The surface covered by this binder is a patch of β-strands and adjoining loops on a PilZ domain-containing protein from Methylobacterium. The binder, a 79-residue miniprotein, lays its second and third helices across it. Every structure and outcome here is a computed prediction, and none has been measured.

Target sequence, possibly one domain of the protein: MSENRSLVRRQTFRHAEIIISAALAFTCSVANLTEAGALLLVRSESAVPDVFDLTIGPSDDRHPCRVIWRLPGEVGVCFETTRAEA

Starting binder: MNNFEGYSADELLARLREALKKAKTEEEVDELARMFARGMREDIRKESDEEVLRRYREIRGEAFLALMDRVAELRALAQ

Predicted starting complex, target first:
């Protein structure tokens, strides 16, 4: 039963994906999530574009984001308002 | 030209909360977020004490939540 020895842990952040294009995406972690935006933990904050789509966890929903700040190892994003599909 | 550099972590958060009360548009909130991050990045860059760095990380989370609360308030008013 050694595989489950570490599963009881304080994992509070979610896995997410920063989608740049059909062929380019980065994995990241969500440190804070609100209905208006998210704080993302990233390997390189300078590699993240100012605007991108984000997927969180297993969901296929894409959240269009704009970066509002960059700090070492993290970016804060604001979710754009959902555009209506007419 | 707002100056968020050189203050203690708690003072930075308090100054941000006060400025957010005056912000009336998402553009103003974005500008405050950029200025706050610039000041904090400069403080983090020159700091090597892990306890101080941990405190900045905590304040960053609280600051982000305050920013997002203000955005949500403004969006609710604009509907």
């Amino acid at each position: 039963m050694s595989e489950n020895r570490s599963l009881v842990r304080r994992q509070t952040f979610r896995h997410a994906e920063i989608i740049i294009s059909a062929a380019l995406a980065f994995t990241c972690s969500v440190a804070n999530l609100t209905e208006a935006g998210a704080l993302l933990l990233v390997r390189s904050e300078s590699a993240v574009p100012d605007v991108f789509d984000l997927t969180i966890g297993p969901s296929d929903d894409r959240h269009p984001c704009r970066v509002i700040w960059r700090l070492p190892g993290e970016v804060g994003v604001c979710f754009e308002t959902t555009r209506a599909e007419a | 030209m707002n100056n968020f550099e050189g203050y203690s972590a708690d003072e930075l958060l308090a100054r941000l909360r006060e400025a957010l009360k005056k912000a009336k548009t998402e553009e103003e909130v974005d500008e405050l977020a950029r200025m706050f991050a610039r000041g904090m990045r400069e403080d983090i860059r020159k700091e090597s004490d892990e306890e101080v760095l941990r405190r900045y990380r905590e304040i960053r989370g609280e600051a982000f939540l305050a920013l997002m609360d203000r955005v949500a308030e403004l969006r609710a008013l604009a509907q």

Each round edits the baseline, the best binder so far, and is judged against it.

## Round 1: D30->I

Binder D30, in helix 2, forms a salt bridge with target R66. What happens when D30->I replaces its charge with a branched hydrocarbon?

Result: The modelled interface holds steady, and the baseline stays. I30 rests against target I68, while binder E26 also loses its salt bridge to R66. Nonpolar contact may offset the lost charge pairing.

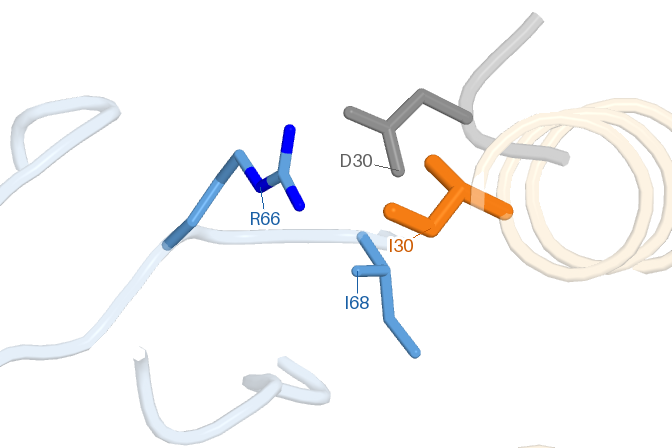
D30->I beside target R66 and I68, with the old side chain gray, the new one orange and target residues blue. Dashes in these pictures mark polar contacts in a single prediction; only those that persist from model to model count as bonds in the text.

## Round 2: F64->M

Binder F64, in helix 3, lies against target G37, A38, L39, I68, W69 and G76. How does the flexible side chain of F64->M compare?

Result: The modelled interface deteriorates. M64 reaches the same residues except G37, and binder M68 gains contact with target C78. A flat, rigid ring probably fills this site better.

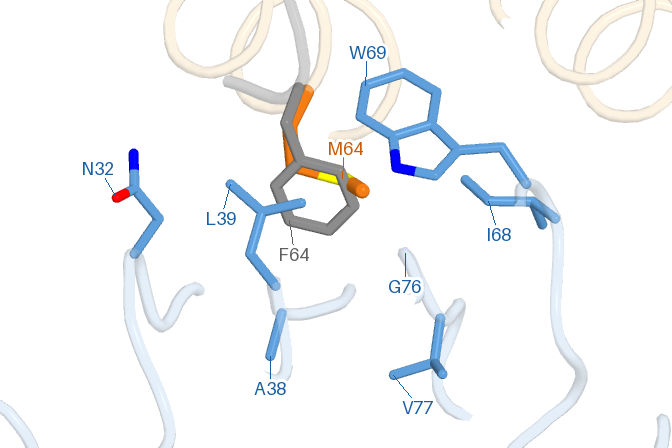
F64->M among target A38, L39, I68, W69 and G76.

## Round 3: G61->N

Binder G61, in helix 3, makes no consistent contact with the target. What does adding a polar side chain through G61->N do?

Result: The modelled interface improves, and N61 joins the baseline. It only grazes target L39, which hardly explains the gain. Replacing flexible glycine may steady the helix.

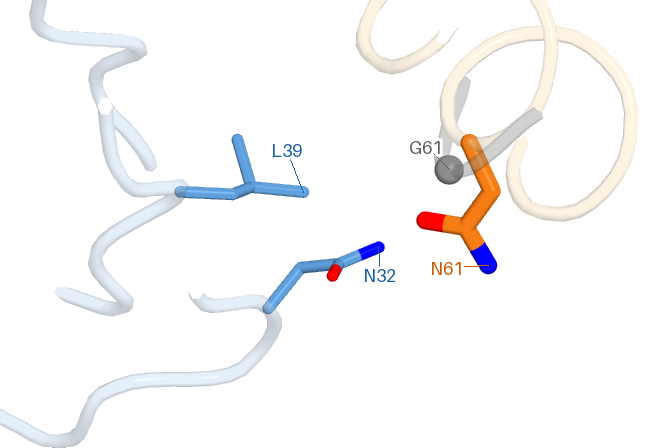
G61->N near target N32 and L39.

## Round 4: D30->I and R60->E

Binder D30 pairs with target R66. Binder R60, in helix 3, touches target L39 and W69 and forms a salt bridge with E74. What follows from combining D30->I with the charge reversal R60->E?

Result: The modelled interface is about the same, so neither edit is kept. I30 meets target I68, and E60 touches target L71 while sitting near the like-charged E74. Binder E26 loses target R66, and binder V71 loses target C78. Apparently the bridge to E74 is dispensable in this combination.

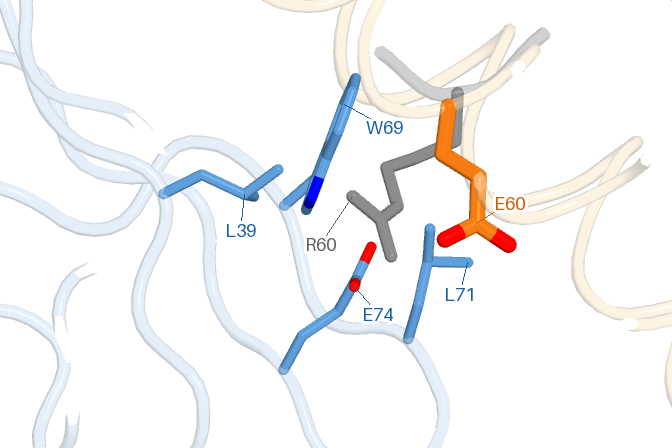
R60->E with target L39, W69, L71 and E74.

## Round 5: I44->Y and N61->W

Binder I44, in helix 2, has no lasting target contact, and binder N61 just brushes target L39. How do the large aromatics of I44->Y and N61->W fare?

Result: The pair makes the modelled interface deteriorate. Y44 finds no partner, W61 leans on target N32, and binder R60 loses target L39 and W69, although binder F64 gains target I68. Tryptophan may displace its neighbor, but the edits cannot be separated.

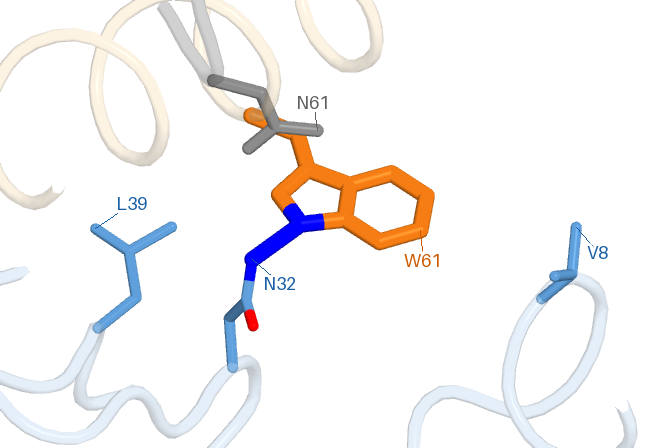
N61->W near target V8, N32 and L39.

## Round 6: F36->I and A72->V

Binder F36, in helix 2, rests on target W69, and binder A72, in helix 3, skims target E35. What comes of F36->I with A72->V?

Result: There is little change in the modelled interface, and the baseline stands. I36 does not reach W69, and V72 only skims target E35 and A36. Binder M40 now touches target W69 and L71, perhaps making up for the missing ring, while binder R41 and M68 lose target L71 and T34, respectively.

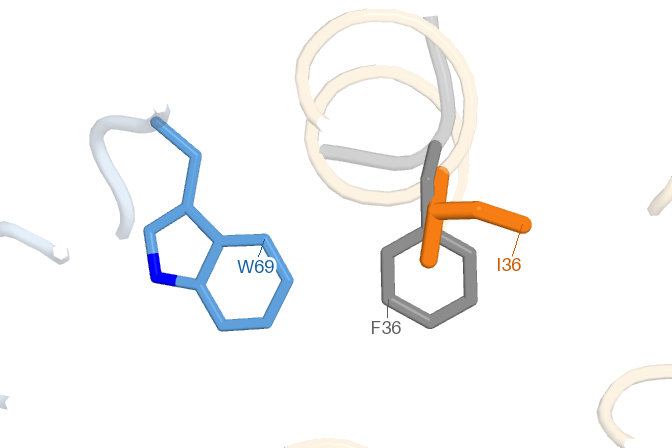
F36->I beside target W69.

## Round 7: A33->I and F64->Y

Binder A33, in helix 2, sits against target I68. Binder F64 touches target N32, G37, A38, L39, W69 and G76. What is the effect of enlarging both with A33->I and F64->Y?

Result: The modelled interface deteriorates sharply. The binder can no longer be placed reliably, so there are no new contacts to read. Isoleucine may crowd I68, or the tyrosine hydroxyl may be buried without a partner; either or both could be responsible.

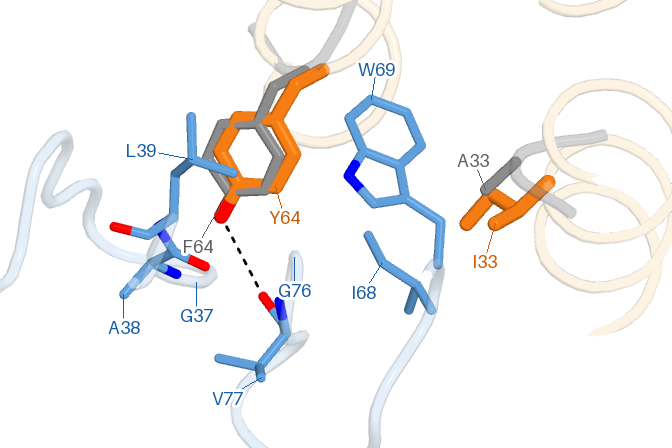
F64->Y and A33->I around target G37, A38, L39, I68 and W69.

## Round 8: D30->I and A72->K

Binder D30 still bridges to target R66, and binder A72 lies at the fringe of target E35. What happens when D30->I accompanies A72->K?

Result: Together they improve the modelled interface, and both enter the baseline. K72 forms a salt bridge with E35, and I30 lies against target R66 and I68. Target L71 trades binder R41 for binder I44, and binder E26 loses its bridge to R66. Since D30->I alone changed little, the lysine is the likelier contributor, though it is never added alone.

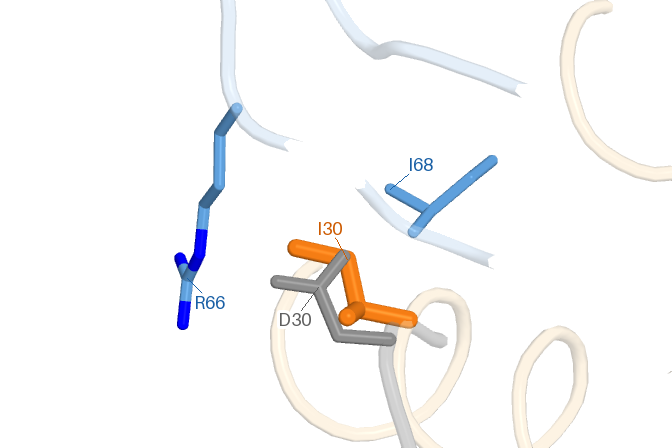
D30->I next to target R66 and I68.

## Round 9: V71->I

Binder V71, in helix 3, touches target A36 and C78. Does the extra carbon of V71->I matter?

Result: The modelled interface is essentially unchanged, and valine stays. I71 touches the same residues, suggesting that this nonpolar spot accepts either branched side chain.

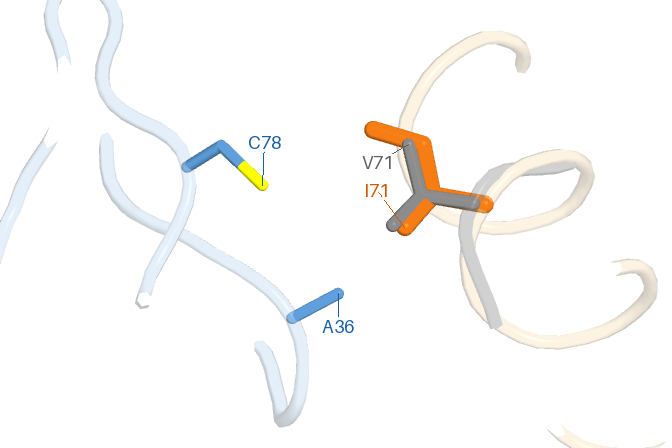
V71->I against target A36 and C78.

## Round 10: R75->Y

Binder R75, in helix 3, hydrogen-bonds to the backbone of target F79 and rests on T81. How does R75->Y affect this edge of the site?

Result: Here the modelled interface deteriorates. Y75 lies against target T82 with no backbone bond, and binder M68 loses target T34. Arginine's long reach and hydrogen-bond donors probably suit this spot better than a ring.

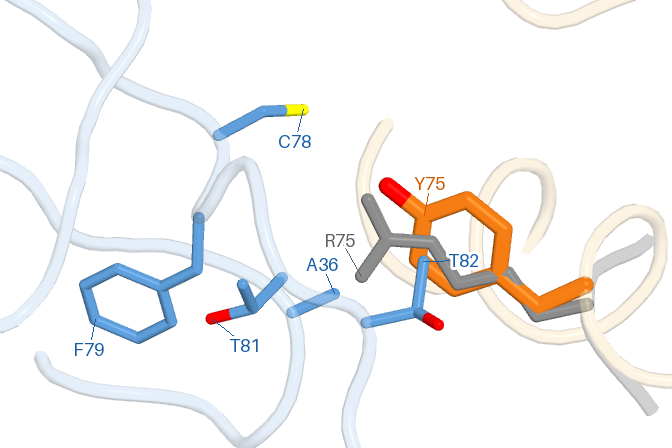
R75->Y near target F79, T81 and T82.

## Round 11: L65->F

Binder L65, in helix 3, makes only glancing contact with target N32 and T34. What does the larger ring of L65->F bring?

Result: The modelled interface stays level, and the edit is dropped. F65 makes fuller contact with both residues, and binder N61 gains a hydrogen bond to N32. Added contact on this polar rim seems to be worth little.

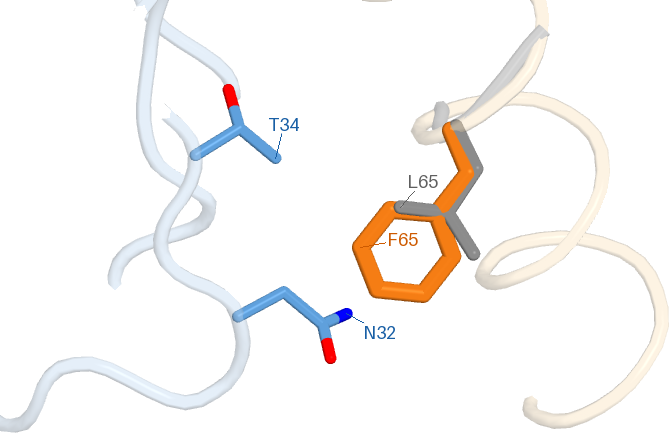
L65->F beside target N32 and T34.

## Round 12: M68->P

Binder M68, in helix 3, covers target T34, A36 and G37. How does the design respond to M68->P?

Result: A large deterioration of the modelled interface follows, leaving no trustworthy placement of the binder. Proline cannot donate the backbone hydrogen bond a helix needs, so it probably distorts helix 3 as well as removing methionine's contacts.

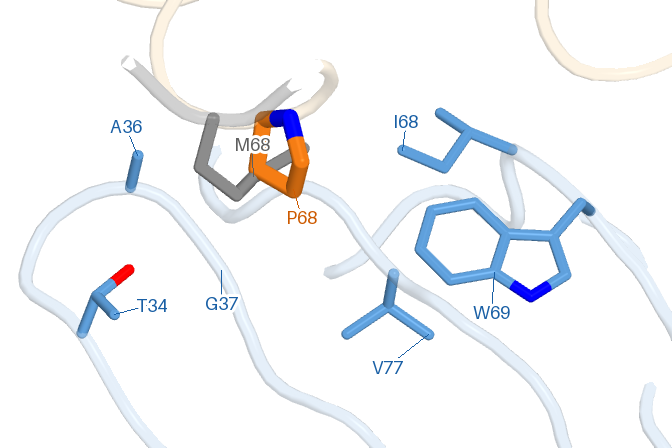
M68->P near target T34, A36 and G37.

## Round 13: D43->N and E50->P

Neither binder D43, in helix 2, nor binder E50, in helix 3, consistently touches the target. What do D43->N and E50->P change?

Result: The modelled interface scarcely shifts, and the baseline remains. Both new residues stay clear of the target, while binder M40 replaces binder A37 and I44 against target L71. This proline is probably tolerated because it lies away from the contacting stretch of helix.

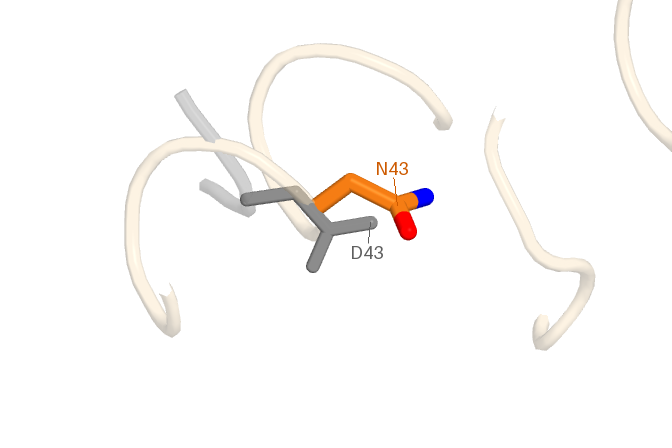
D43->N, with no target residue close enough to draw.

## Round 14: K46->R and K72->A

Binder K46, in helix 2, has no regular target partner, while binder K72 pairs with target E35. What results from K46->R with K72->A?

Result: With both edits, the modelled interface deteriorates. R46 stays off the target, and A72 touches E35 but cannot pair with its charge. The lost salt bridge is the likelier cause, consistent with round 8, though an effect of K46->R is not excluded.

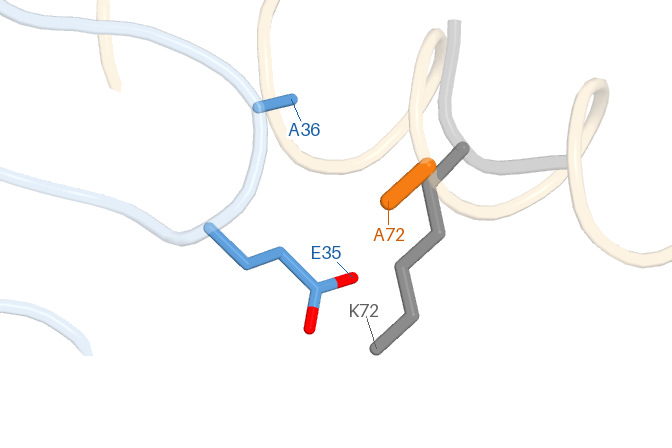
K72->A beside target E35 and A36.

## Round 15: F64->L

In the present baseline, binder F64 contacts target G37, A38, L39 and W69. How does the branched aliphatic side chain of F64->L compare?

Result: Leucine makes the modelled interface deteriorate. L64 gains target N32 but misses G37, as methionine did. Binder M68 loses target T34, and binder R60 lies less closely against target E74. Being hydrophobic seems insufficient here without phenylalanine's shape.

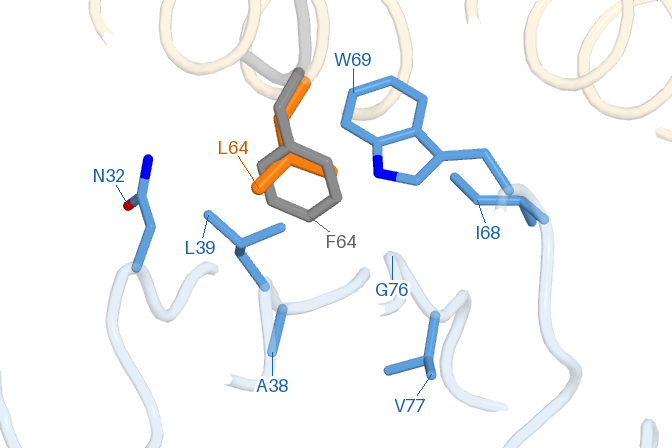
F64->L among target N32, A38, L39 and W69.

## Round 16: R60->K and A63->I

Binder R60 touches target L39 and W69 and bridges to E74. Binder A63, also in helix 3, sits against W69. What do R60->K and A63->I do together?

Result: The modelled interface deteriorates severely. K60 keeps the bridge but leaves L39 and W69 for target L71. I63 still touches W69, where binder M40 replaces binder F36, and binder I44 loses L71. Because position 60 tolerated even glutamate in round 4, crowding by isoleucine is the stronger suspect, though unproven.

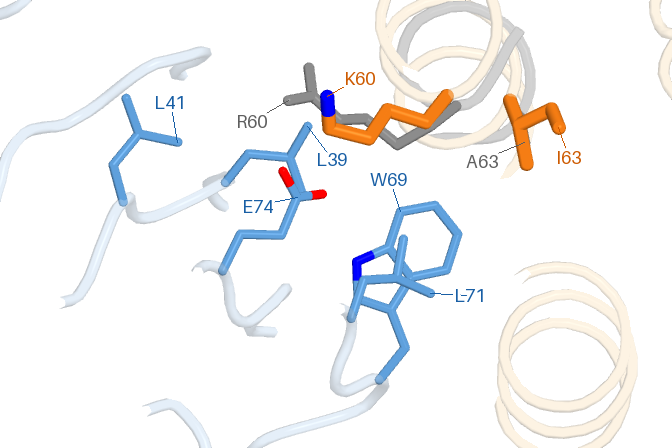
R60->K and A63->I around target L39, W69, L71 and E74.

## Round 17: R41->E and R75->A

Binder R41, in helix 2, hydrogen-bonds to the backbone of target R70 and touches target P72. Binder R75 bonds to the backbone of target F79 and touches T81. What follows from R41->E with R75->A?

Result: Deterioration of the modelled interface is the outcome. E41 only brushes target L71 and P72, and A75 just reaches target T82. Neither side chain can donate the lost hydrogen bonds, a plausible cause, though each edit's share is unknown.

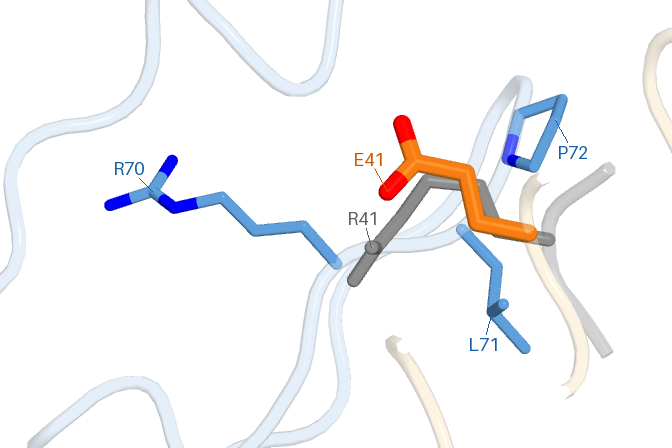
R41->E near target R70, L71 and P72.

## Round 18: F36->Y

Binder F36 lies against target W69. What difference does the added hydroxyl of F36->Y make?

Result: The modelled interface deteriorates with tyrosine. Y36 still touches W69, but binder I44 loses target L71. The contacts explain little; since isoleucine was tolerated in round 6, the trouble may be the hydroxyl's polarity or added length.

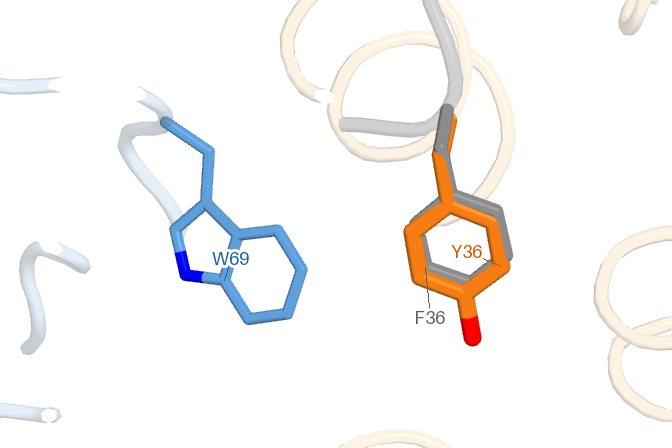
F36->Y beside target W69.

## Round 19: I30->F and A33->W

Binder I30 touches target R66 and I68, and binder A33 also meets I68. How do the aromatics of I30->F and A33->W fare?

Result: The modelled interface deteriorates by a wide margin. F30 touches only I68, and W33 touches target I68 and W69. Further along helix 2, binder F36 loses W69, and binder A37 and I44 lose target L71. The combined bulk probably props the helix away from the target.

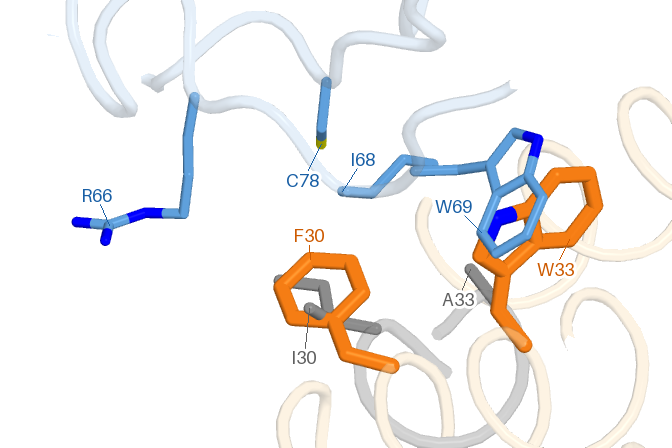
I30->F and A33->W around target R66, I68, W69 and C78.

## The final design

The best design overall is the baseline from round 8, carrying D30->I, G61->N and A72->K. Its modelled interface improves on the starting one and is predicted with confidence.

Final binder: MNNFEGYSADELLARLREALKKAKTEEEVIELARMFARGMREDIRKESDEEVLRRYREIRNEAFLALMDRVKELRALAQ

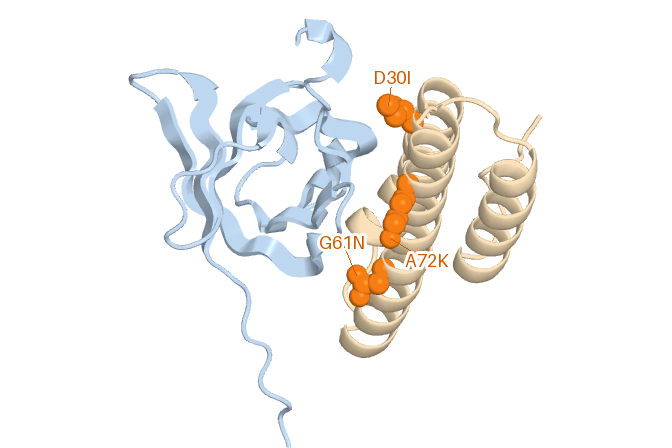
The whole final complex, with the target pale blue, the binder pale orange and side chains that differ from the start as orange spheres.

## What this target wants

The predictions favor a closely fitted nonpolar center on target G37, A38, L39, I68 and W69. Binder position 64 does best with phenylalanine, ahead of methionine or leucine. Binder F36, A37, A63 and L67 surround W69, binder M68 covers target T34, A36 and G37, and valine or isoleucine at binder 71 meets target A36 and C78. Alanine looks safest at binder 33 and 63, although larger residues there were tried only alongside other edits.

Around that center, the predictions favor lysine at binder 72 opposite target E35, arginine at binder 75 reaching the target backbone, and probably arginine at binder 41 doing the same. Asparagine is preferred to glycine at binder 61. Binder 30 accepts aspartate or isoleucine, and the salt bridges to target R66 and E74 appear less important.

The changes to avoid, according to these predictions, are proline in the contacting stretch of helix 3, tyrosine at binder 36 or 75, and extra bulk where the helices already lie close against the target's strands.